Side-chain replacements in a nanobody against Arabidopsis SKIP4

The target was SKIP4, an F-box/kelch-repeat protein from Arabidopsis thaliana. The modelled site combined its N-terminal segment with a patch of strands and loops farther along the chain.

Target sequence: MACIVEDPQRAGQSNETQIALISGVPDDISKSCLARVPREYHMAMKCVSRRWRDFVCSDEMCDYRNEFNLAESWIYALCRDISGGVFLHMLNPFSSRRSWKRINDYPYIPMREGMGFAVLGKRLFVLGGCGWLEDATDEIYCYDAAMNTWFDVVPPLSTKRCYFACETLDGKIIAIGGLGLNPNAKRTWDIYDPLTRTCKSCSDVNIVPEMEDSFVMDGRIYIRGGVGGSSTAVYSASSGIWERMDDDMASGWRGPAVVVAGDLYVLDQTFGAKLTMWCKDTRMWIHIGKLSQLVMKQPCRLVSIGNSIFVIGKDCSTVVIDVENVRKNKMNGVMVCSSIPKTWDDDIDVISCKSVAI

Starting nanobody: QVQLQESGGGLVQPGGSLRLSCAASGFTFSNSAMSWVRQAPGEGREWVSAISGSGGSTYYADSVKGRFTIARDNVKNTLYLLMDSLKSDDTAVYYCAKSTWKWGLLFLFDIWGQGTQVTVSS

This is the structural model for those sequences.
């Protein structure tokens, strides 16, 4: 792809004097040291010098941390407050004081519903949606978690959508189905690539028209739609083909889903809240445990970090479930839970949650 | 106080030409990559063109390549956009902006001008 502007990781250093990152230390050594600093201190590092800020915000630092297993995953919740405002909350799950914090930097995501929420590397995307009595939009907002700011210009989707499935696969965001389009006989999806604006709108009769939930596993996007999740489909990125979902897998998908190290977990909310895991070998759902102490009212959202599942509900009230023993022992699981307090903000609805590793 | 002020917009017929100017003050203009961004009515912002701080590198969106020319005068602290072969699709408010960061086709600017209206109408 041709460079359209100066590389943004280097824009701040054009025409500026090259000051050593650390006095008396070669820059490659300095970068190794800085990249090892825990993420909670990265904001302070950005205040040291222009060169430190540029490195902390760079893809180079993020790539180094990923390569050496130093990346730290923080959780971001897309939320709506009582006034209808849309904003992000952030959680550092590794902090000694685990609490949700509101991101106050971007005031102007309009009041919208049915938005997509996706992650590419260190960047969070809020896509589409519709306002009260308004048609769907193709607008996209992008937050950079290393820079802690929103981009000013973001290319839109090729198709206006709300209440659609939205997932990241192979470095691209895939937006599938949804509402708010003019009635069209074709069921469509878009592949959105922010690097090239290669956005293709395709159709396939296997696309479920009403999207309720989705997850990514083993290079595939699994989609549940229709009334009560009655319709399912699977998109394979390697072949570009839509497939039928395993009937036994589909039958147990009765609530929010998350993938932990390649294994599918579902919070089945039929007759209470119970965590189940799909066992590929036996093609059966295994009961892990119940979450009876929680007010497990829909909607709950799931996100995983390592062997921990974060169950996030109203006001960002959170239960953390450790599934390490289940995965390692393959026995009836011992479900270890902890909790994270809700936010101080009242009446916060959680629309979607994702993790960002930096 | 940091400022960008655009001028040179107006009404023009299809196929016509305009030159936009942007006067910069309050920062080191020659060290800063600069862009033109436009916004048509009811549309989102669209990046149009960019130029490096020295002026040695210029970049254009595919929609304007070959028709628009970006230039700068670092003595006068002025950015220019020469627009030729204008089409009705070029109708928009054009903003001058100081670039700080980009990733692919995503842009972050820290200083924006007030914008100047360009209208291409037959």

All structures were predicted, and each effect reflects how the model scored the interface, with nothing measured. Numbering is sequential along each chain and follows no antibody scheme. Each variant was made from and compared with the working design, meaning the best one up to that point.

The first variant combined Ser35→Leu in CDR1, Ser52→Tyr in CDR2, and Trp101→Gln and Phe107→Met in CDR3. Predicted binding was far weaker. Ser35 had made no consistent contact, Ser52 had touched target Glu6, and Phe107 had formed backbone hydrogen bonds with target Asp152 and Val153. Trp101 had rested against target Pro8, Gln9, Cys57, Met147 and Phe151. The variant could not be placed reliably. Losing the broad tryptophan ring was a plausible cause, but it could not be separated from the other replacements.

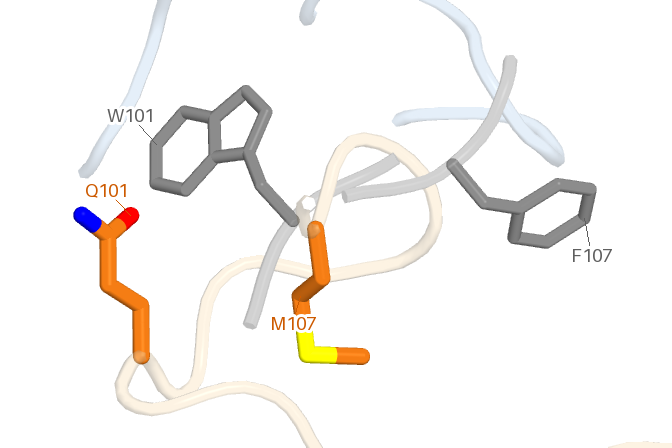
Trp101→Gln and Phe107→Met, with old side chains gray and new ones orange; target residues, blue in close-ups, are too distant to appear here. In every panel, a dashed line is a polar contact in that particular model; the text follows the consensus of the predictions, so the two can differ.

Leu105→Asp, alone in CDR3, decreased predicted affinity sharply. The leucine had lain against target Pro155 and Arg197 while its backbone hydrogen-bonded to Pro194. With aspartate, the model found no convincing arrangement. A nearby arginine can make an acid look attractive, but the result suggested that this spot depended on nonpolar packing.

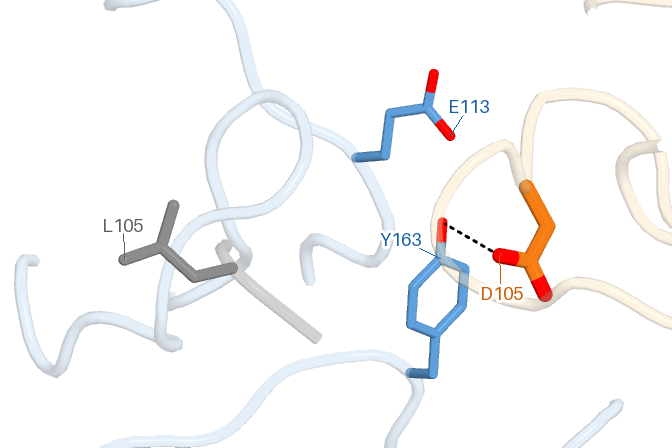
Leu105→Asp, with the old binder overlaid on the new pose and target Glu113 and Tyr163 drawn.

Pairing Asn31→Ser in CDR1 with Tyr59→Val in CDR2 left predicted binding about the same, and the starting design was retained. Position 31 only grazed the target with either residue. Tyr59 had covered target Cys3 and Ile4, whereas the shorter valine kept no regular contact. The nanobody shifted, gaining a hydrogen bond from Ser52 to target Glu6, a backbone bond from Thr100 to target Ile4, and packing of Trp101 against target Cys3. These gains may have offset the loss.

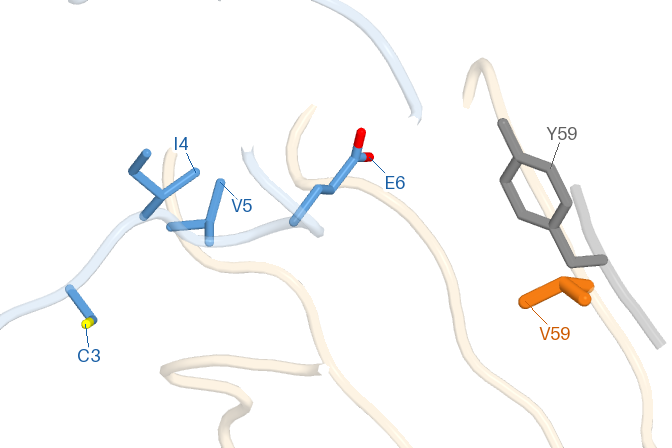
Tyr59→Val with target Cys3, Ile4, Val5 and Glu6.

Ser35→Val, Trp101→Gly and Trp103→Tyr together had a strongly negative predicted effect. In CDR3, Trp103 had sat among target Leu120, Arg123, Phe125, Phe151, Pro194 and Leu195, a largely hydrophobic group. Tyrosine offered a smaller, more polar ring there, while glycine removed the side chain at 101 and probably loosened the loop. No dependable complex emerged, and no single replacement could be blamed.

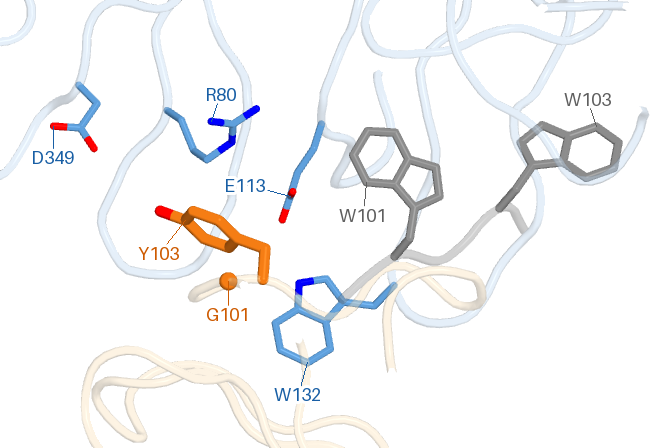
Trp103→Tyr and Trp101→Gly in overlay, with target Arg80, Glu113, Trp132 and Asp349.

The next variant carried Ser32→His in CDR1 with Lys98→Arg, Trp101→Tyr and Phe107→Tyr in CDR3. Predicted binding was stronger, and it became the working design. His32 reached target Gly12, where serine had lacked a regular partner. Tyr101 gave up contacts with target Pro8, Gln9 and Cys57, but kept Met147 and Phe151 and added a hydrogen bond to Arg123. A ring tipped with a hydroxyl seemed suited to this border between nonpolar and charged surface. Tyr107 preserved the phenylalanine's contacts, and Arg98, like lysine, had no lasting contact. The new interactions at 32 and 101 were possible explanations, though neither was tested alone.

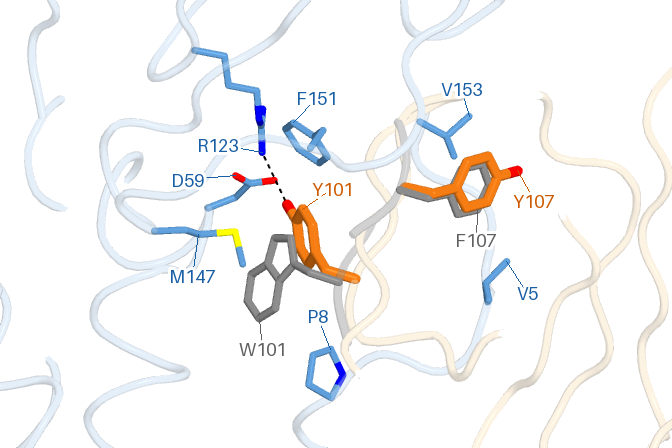
Trp101→Tyr and Phe107→Tyr with target residues including Arg123, Met147, Phe151 and Val153.

With Leu106→Val in CDR3, the nanobody was far inferior by the score. Leu106 had nestled among target Phe125, Cys142, Phe151, Val154, Pro155 and Pro194, and the valine variant had no trustworthy placement. Valine is also hydrophobic, but it is shorter and branches next to the backbone. This pocket therefore appeared to require reach and shape as well as a greasy side chain.

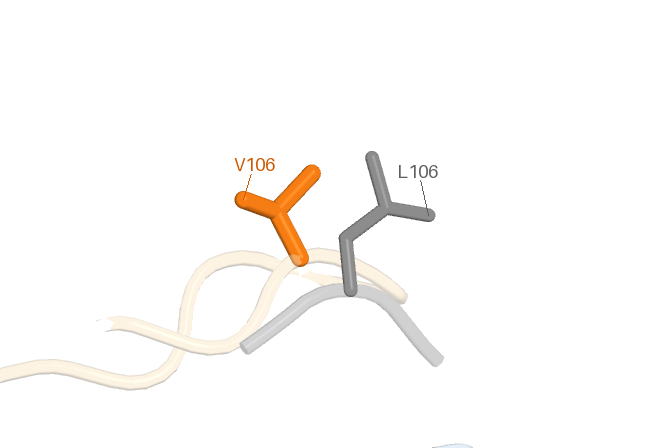
Leu106→Val, with the old binder overlaid on the new pose.

His32→Ser together with Arg98→Leu made predicted binding much weaker. The histidine that had touched target Gly12 was gone, and the model no longer settled on a binding position. Arg98 had not engaged the target consistently, so contacts could not explain any part it played. A leucine at the base of CDR3 might have altered how the loop was supported.

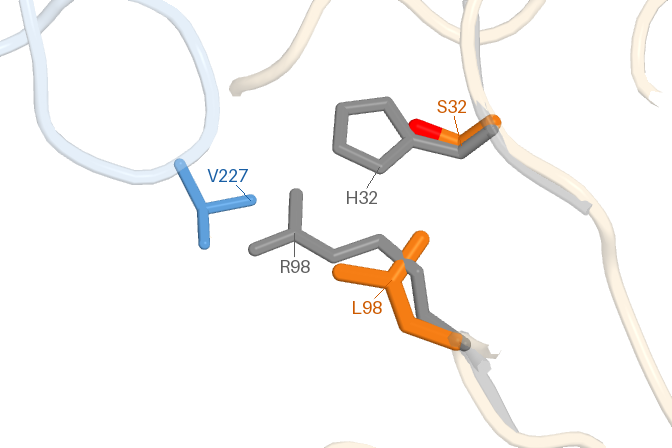
His32→Ser and Arg98→Leu in overlay, with target Val227.

When His32→Ser was combined with Thr100→Asn in CDR3, predicted affinity decreased greatly. Thr100 had only brushed target Asp7 and Pro8, and the variant's placement was too uncertain to read new contacts. Threonine's branched side chain may have helped shape the loop, although the loss of His32 could also have been responsible.

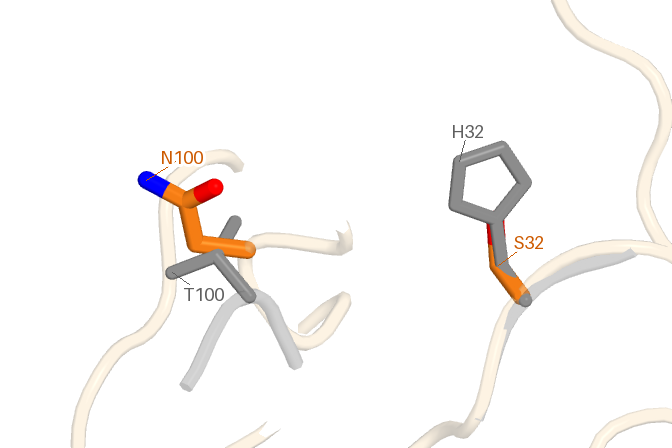
His32→Ser and Thr100→Asn, with the old binder overlaid on the new pose.

For His32→Ser with Thr100→Asp, the predicted effect was again strongly negative. No reliable complex formed in the model. Aspartate could have been repelled by target Asp7, but charge would not explain the similar result with neutral asparagine. All three of these pairs shared His32→Ser, making it a suspect. However, it was never isolated, and the starting design had docked with serine there.

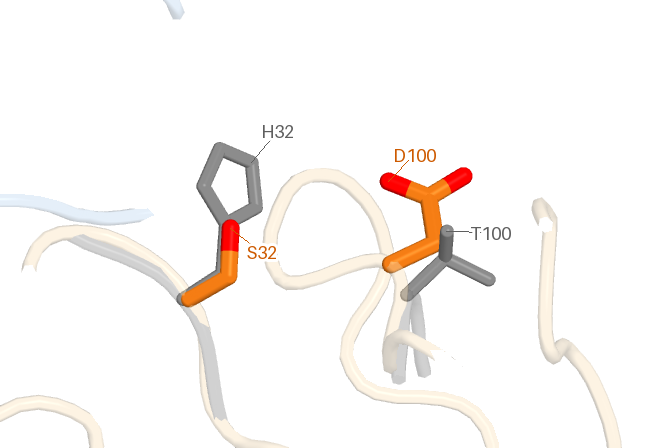
His32→Ser and Thr100→Asp, with the old binder overlaid on the new pose.

Leu108→Asp in CDR3 gave far weaker predicted binding. Leu108 had leaned on target Met147, Thr149 and Phe151, and aspartate left the complex ill-defined. Burying a short, charged group against this mostly nonpolar surface would probably have stripped away its water with little in return.

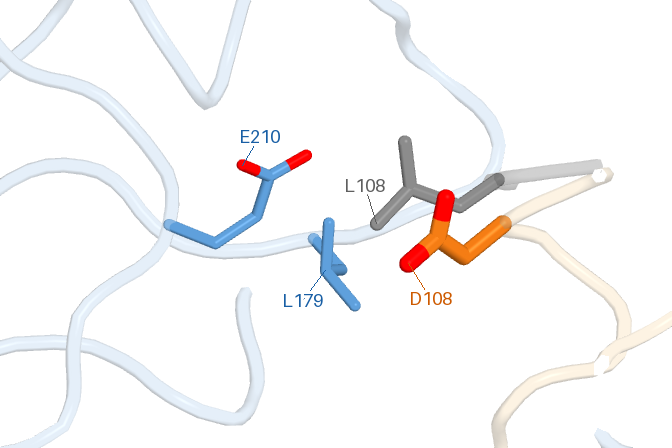
Leu108→Asp in overlay, with target Leu179 and Glu210.

Leu108→Met at the same position was slightly superior by the score and was carried forward. Methionine met the same target residues as leucine: Met147, Thr149 and Phe151. The contacts thus offered no clear reason for the small gain, though a flexible, unbranched hydrophobic chain may have fitted them a little more closely.

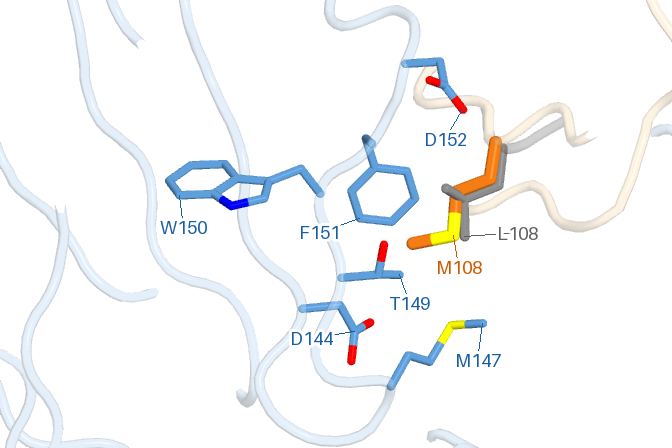
Leu108→Met with target Asp144, Met147, Thr149, Trp150, Phe151 and Asp152.

In CDR1, Ala33→Val caused a large decrease in predicted affinity. Alanine had made only glancing contact with target Val5, Glu6 and Pro8. With valine, the model could not position the nanobody with confidence. Branching so close to the backbone may have crowded the neighbouring loops or the target's N-terminal segment.

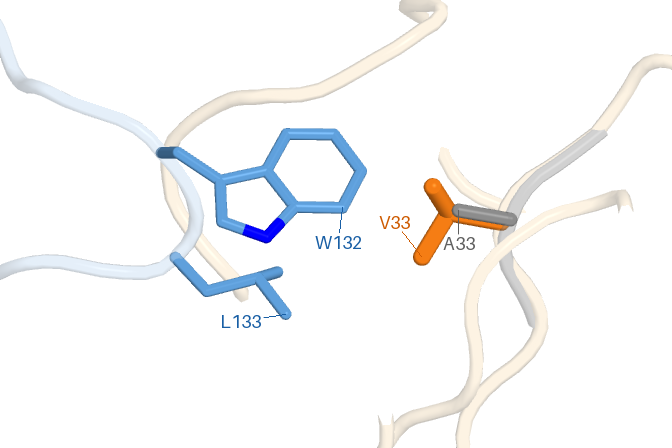
Ala33→Val in overlay, with target Trp132 and Leu133.

Ala33→Glu increased predicted affinity and entered the working design. Glutamate packed against target Val5, and the nanobody shifted. Its Ser99 now also met Val5, Thr100 formed a backbone hydrogen bond with that residue, and Tyr101 reached target Cys3, while Tyr59 let go of target Ile4 and Val5. Since glutamate is larger than valine, size alone could not explain the previous result. A chain unbranched near the backbone may have allowed CDR3 to line up more closely with the target's N-terminus. No salt bridge was seen for Glu33.

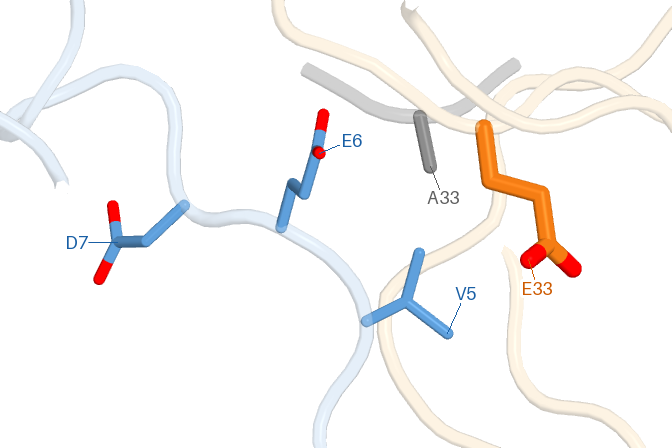
Ala33→Glu with target Val5, Glu6 and Asp7.

Another variant combined Thr28→Trp in CDR1 with Tyr101→Val, Trp103→Glu and Met108→Leu. It was far inferior by the score. Thr28 had held no consistent contact, and leucine at 108 had earlier been only slightly behind methionine, so suspicion fell on the two lost aromatics. Valine could not reproduce Tyr101's side-chain hydrogen bonding, and glutamate put a charge where Trp103 had met its hydrophobic patch, which by then included target Met1 and Ala2. With no credible pose and several changes at once, this remained an inference.

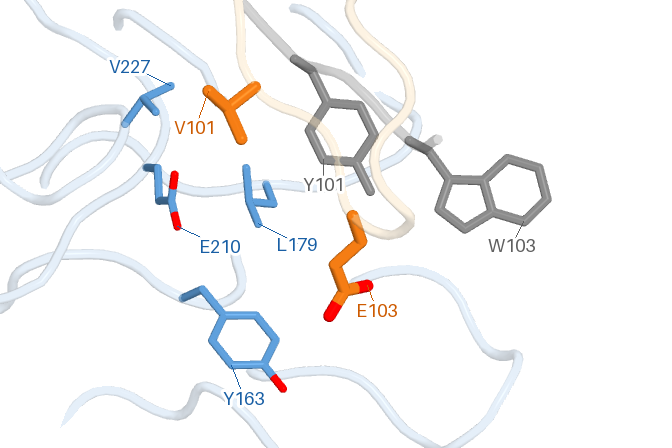
Tyr101→Val and Trp103→Glu in overlay, with target Tyr163, Leu179, Glu210 and Val227.

The best design overall carried Ser32→His, Ala33→Glu, Lys98→Arg, Trp101→Tyr, Phe107→Tyr and Leu108→Met. Its predicted binding was far stronger than that of the starting nanobody, and its interface was modelled with confidence.

Final sequence: QVQLQESGGGLVQPGGSLRLSCAASGFTFSNHEMSWVRQAPGEGREWVSAISGSGGSTYYADSVKGRFTIARDNVKNTLYLLMDSLKSDDTAVYYCARSTYKWGLLYMFDIWGQGTQVTVSS

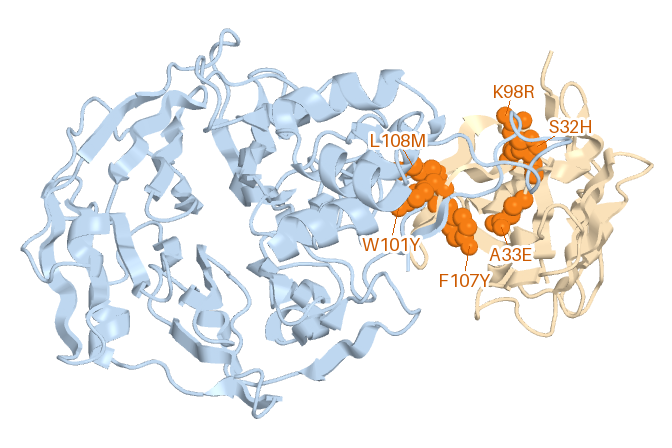
The whole final complex, with SKIP4 pale blue, the nanobody pale orange and side chains that differ from the start as orange spheres.

Taken together, the predictions favored a hydrophobic CDR3 spread over the surface around target Phe125 and Phe151. On the nanobody, single replacements supported leucine at 105 and 106 and methionine, narrowly over leucine, at 108. Contacts and combined replacements pointed less directly to tryptophan at 103, an aromatic such as tyrosine at 101, and histidine at 32. Glutamate was preferred at 33, beside target Val5. Backbone hydrogen bonds tied CDR3 to target Met1, Cys3, Val5, Asp152, Val153 and Pro194, while framework Val37, Arg45 and Trp112 added packing around target Asp152 and Val153.

The predictions disfavored aspartate at nanobody positions 105 and 108, valine at 33 and 106, and the combinations that removed the ring at 101 or the histidine at 32. They favored keeping the nonpolar core of CDR3 full and uncharged while adding contacts along the target's N-terminal segment.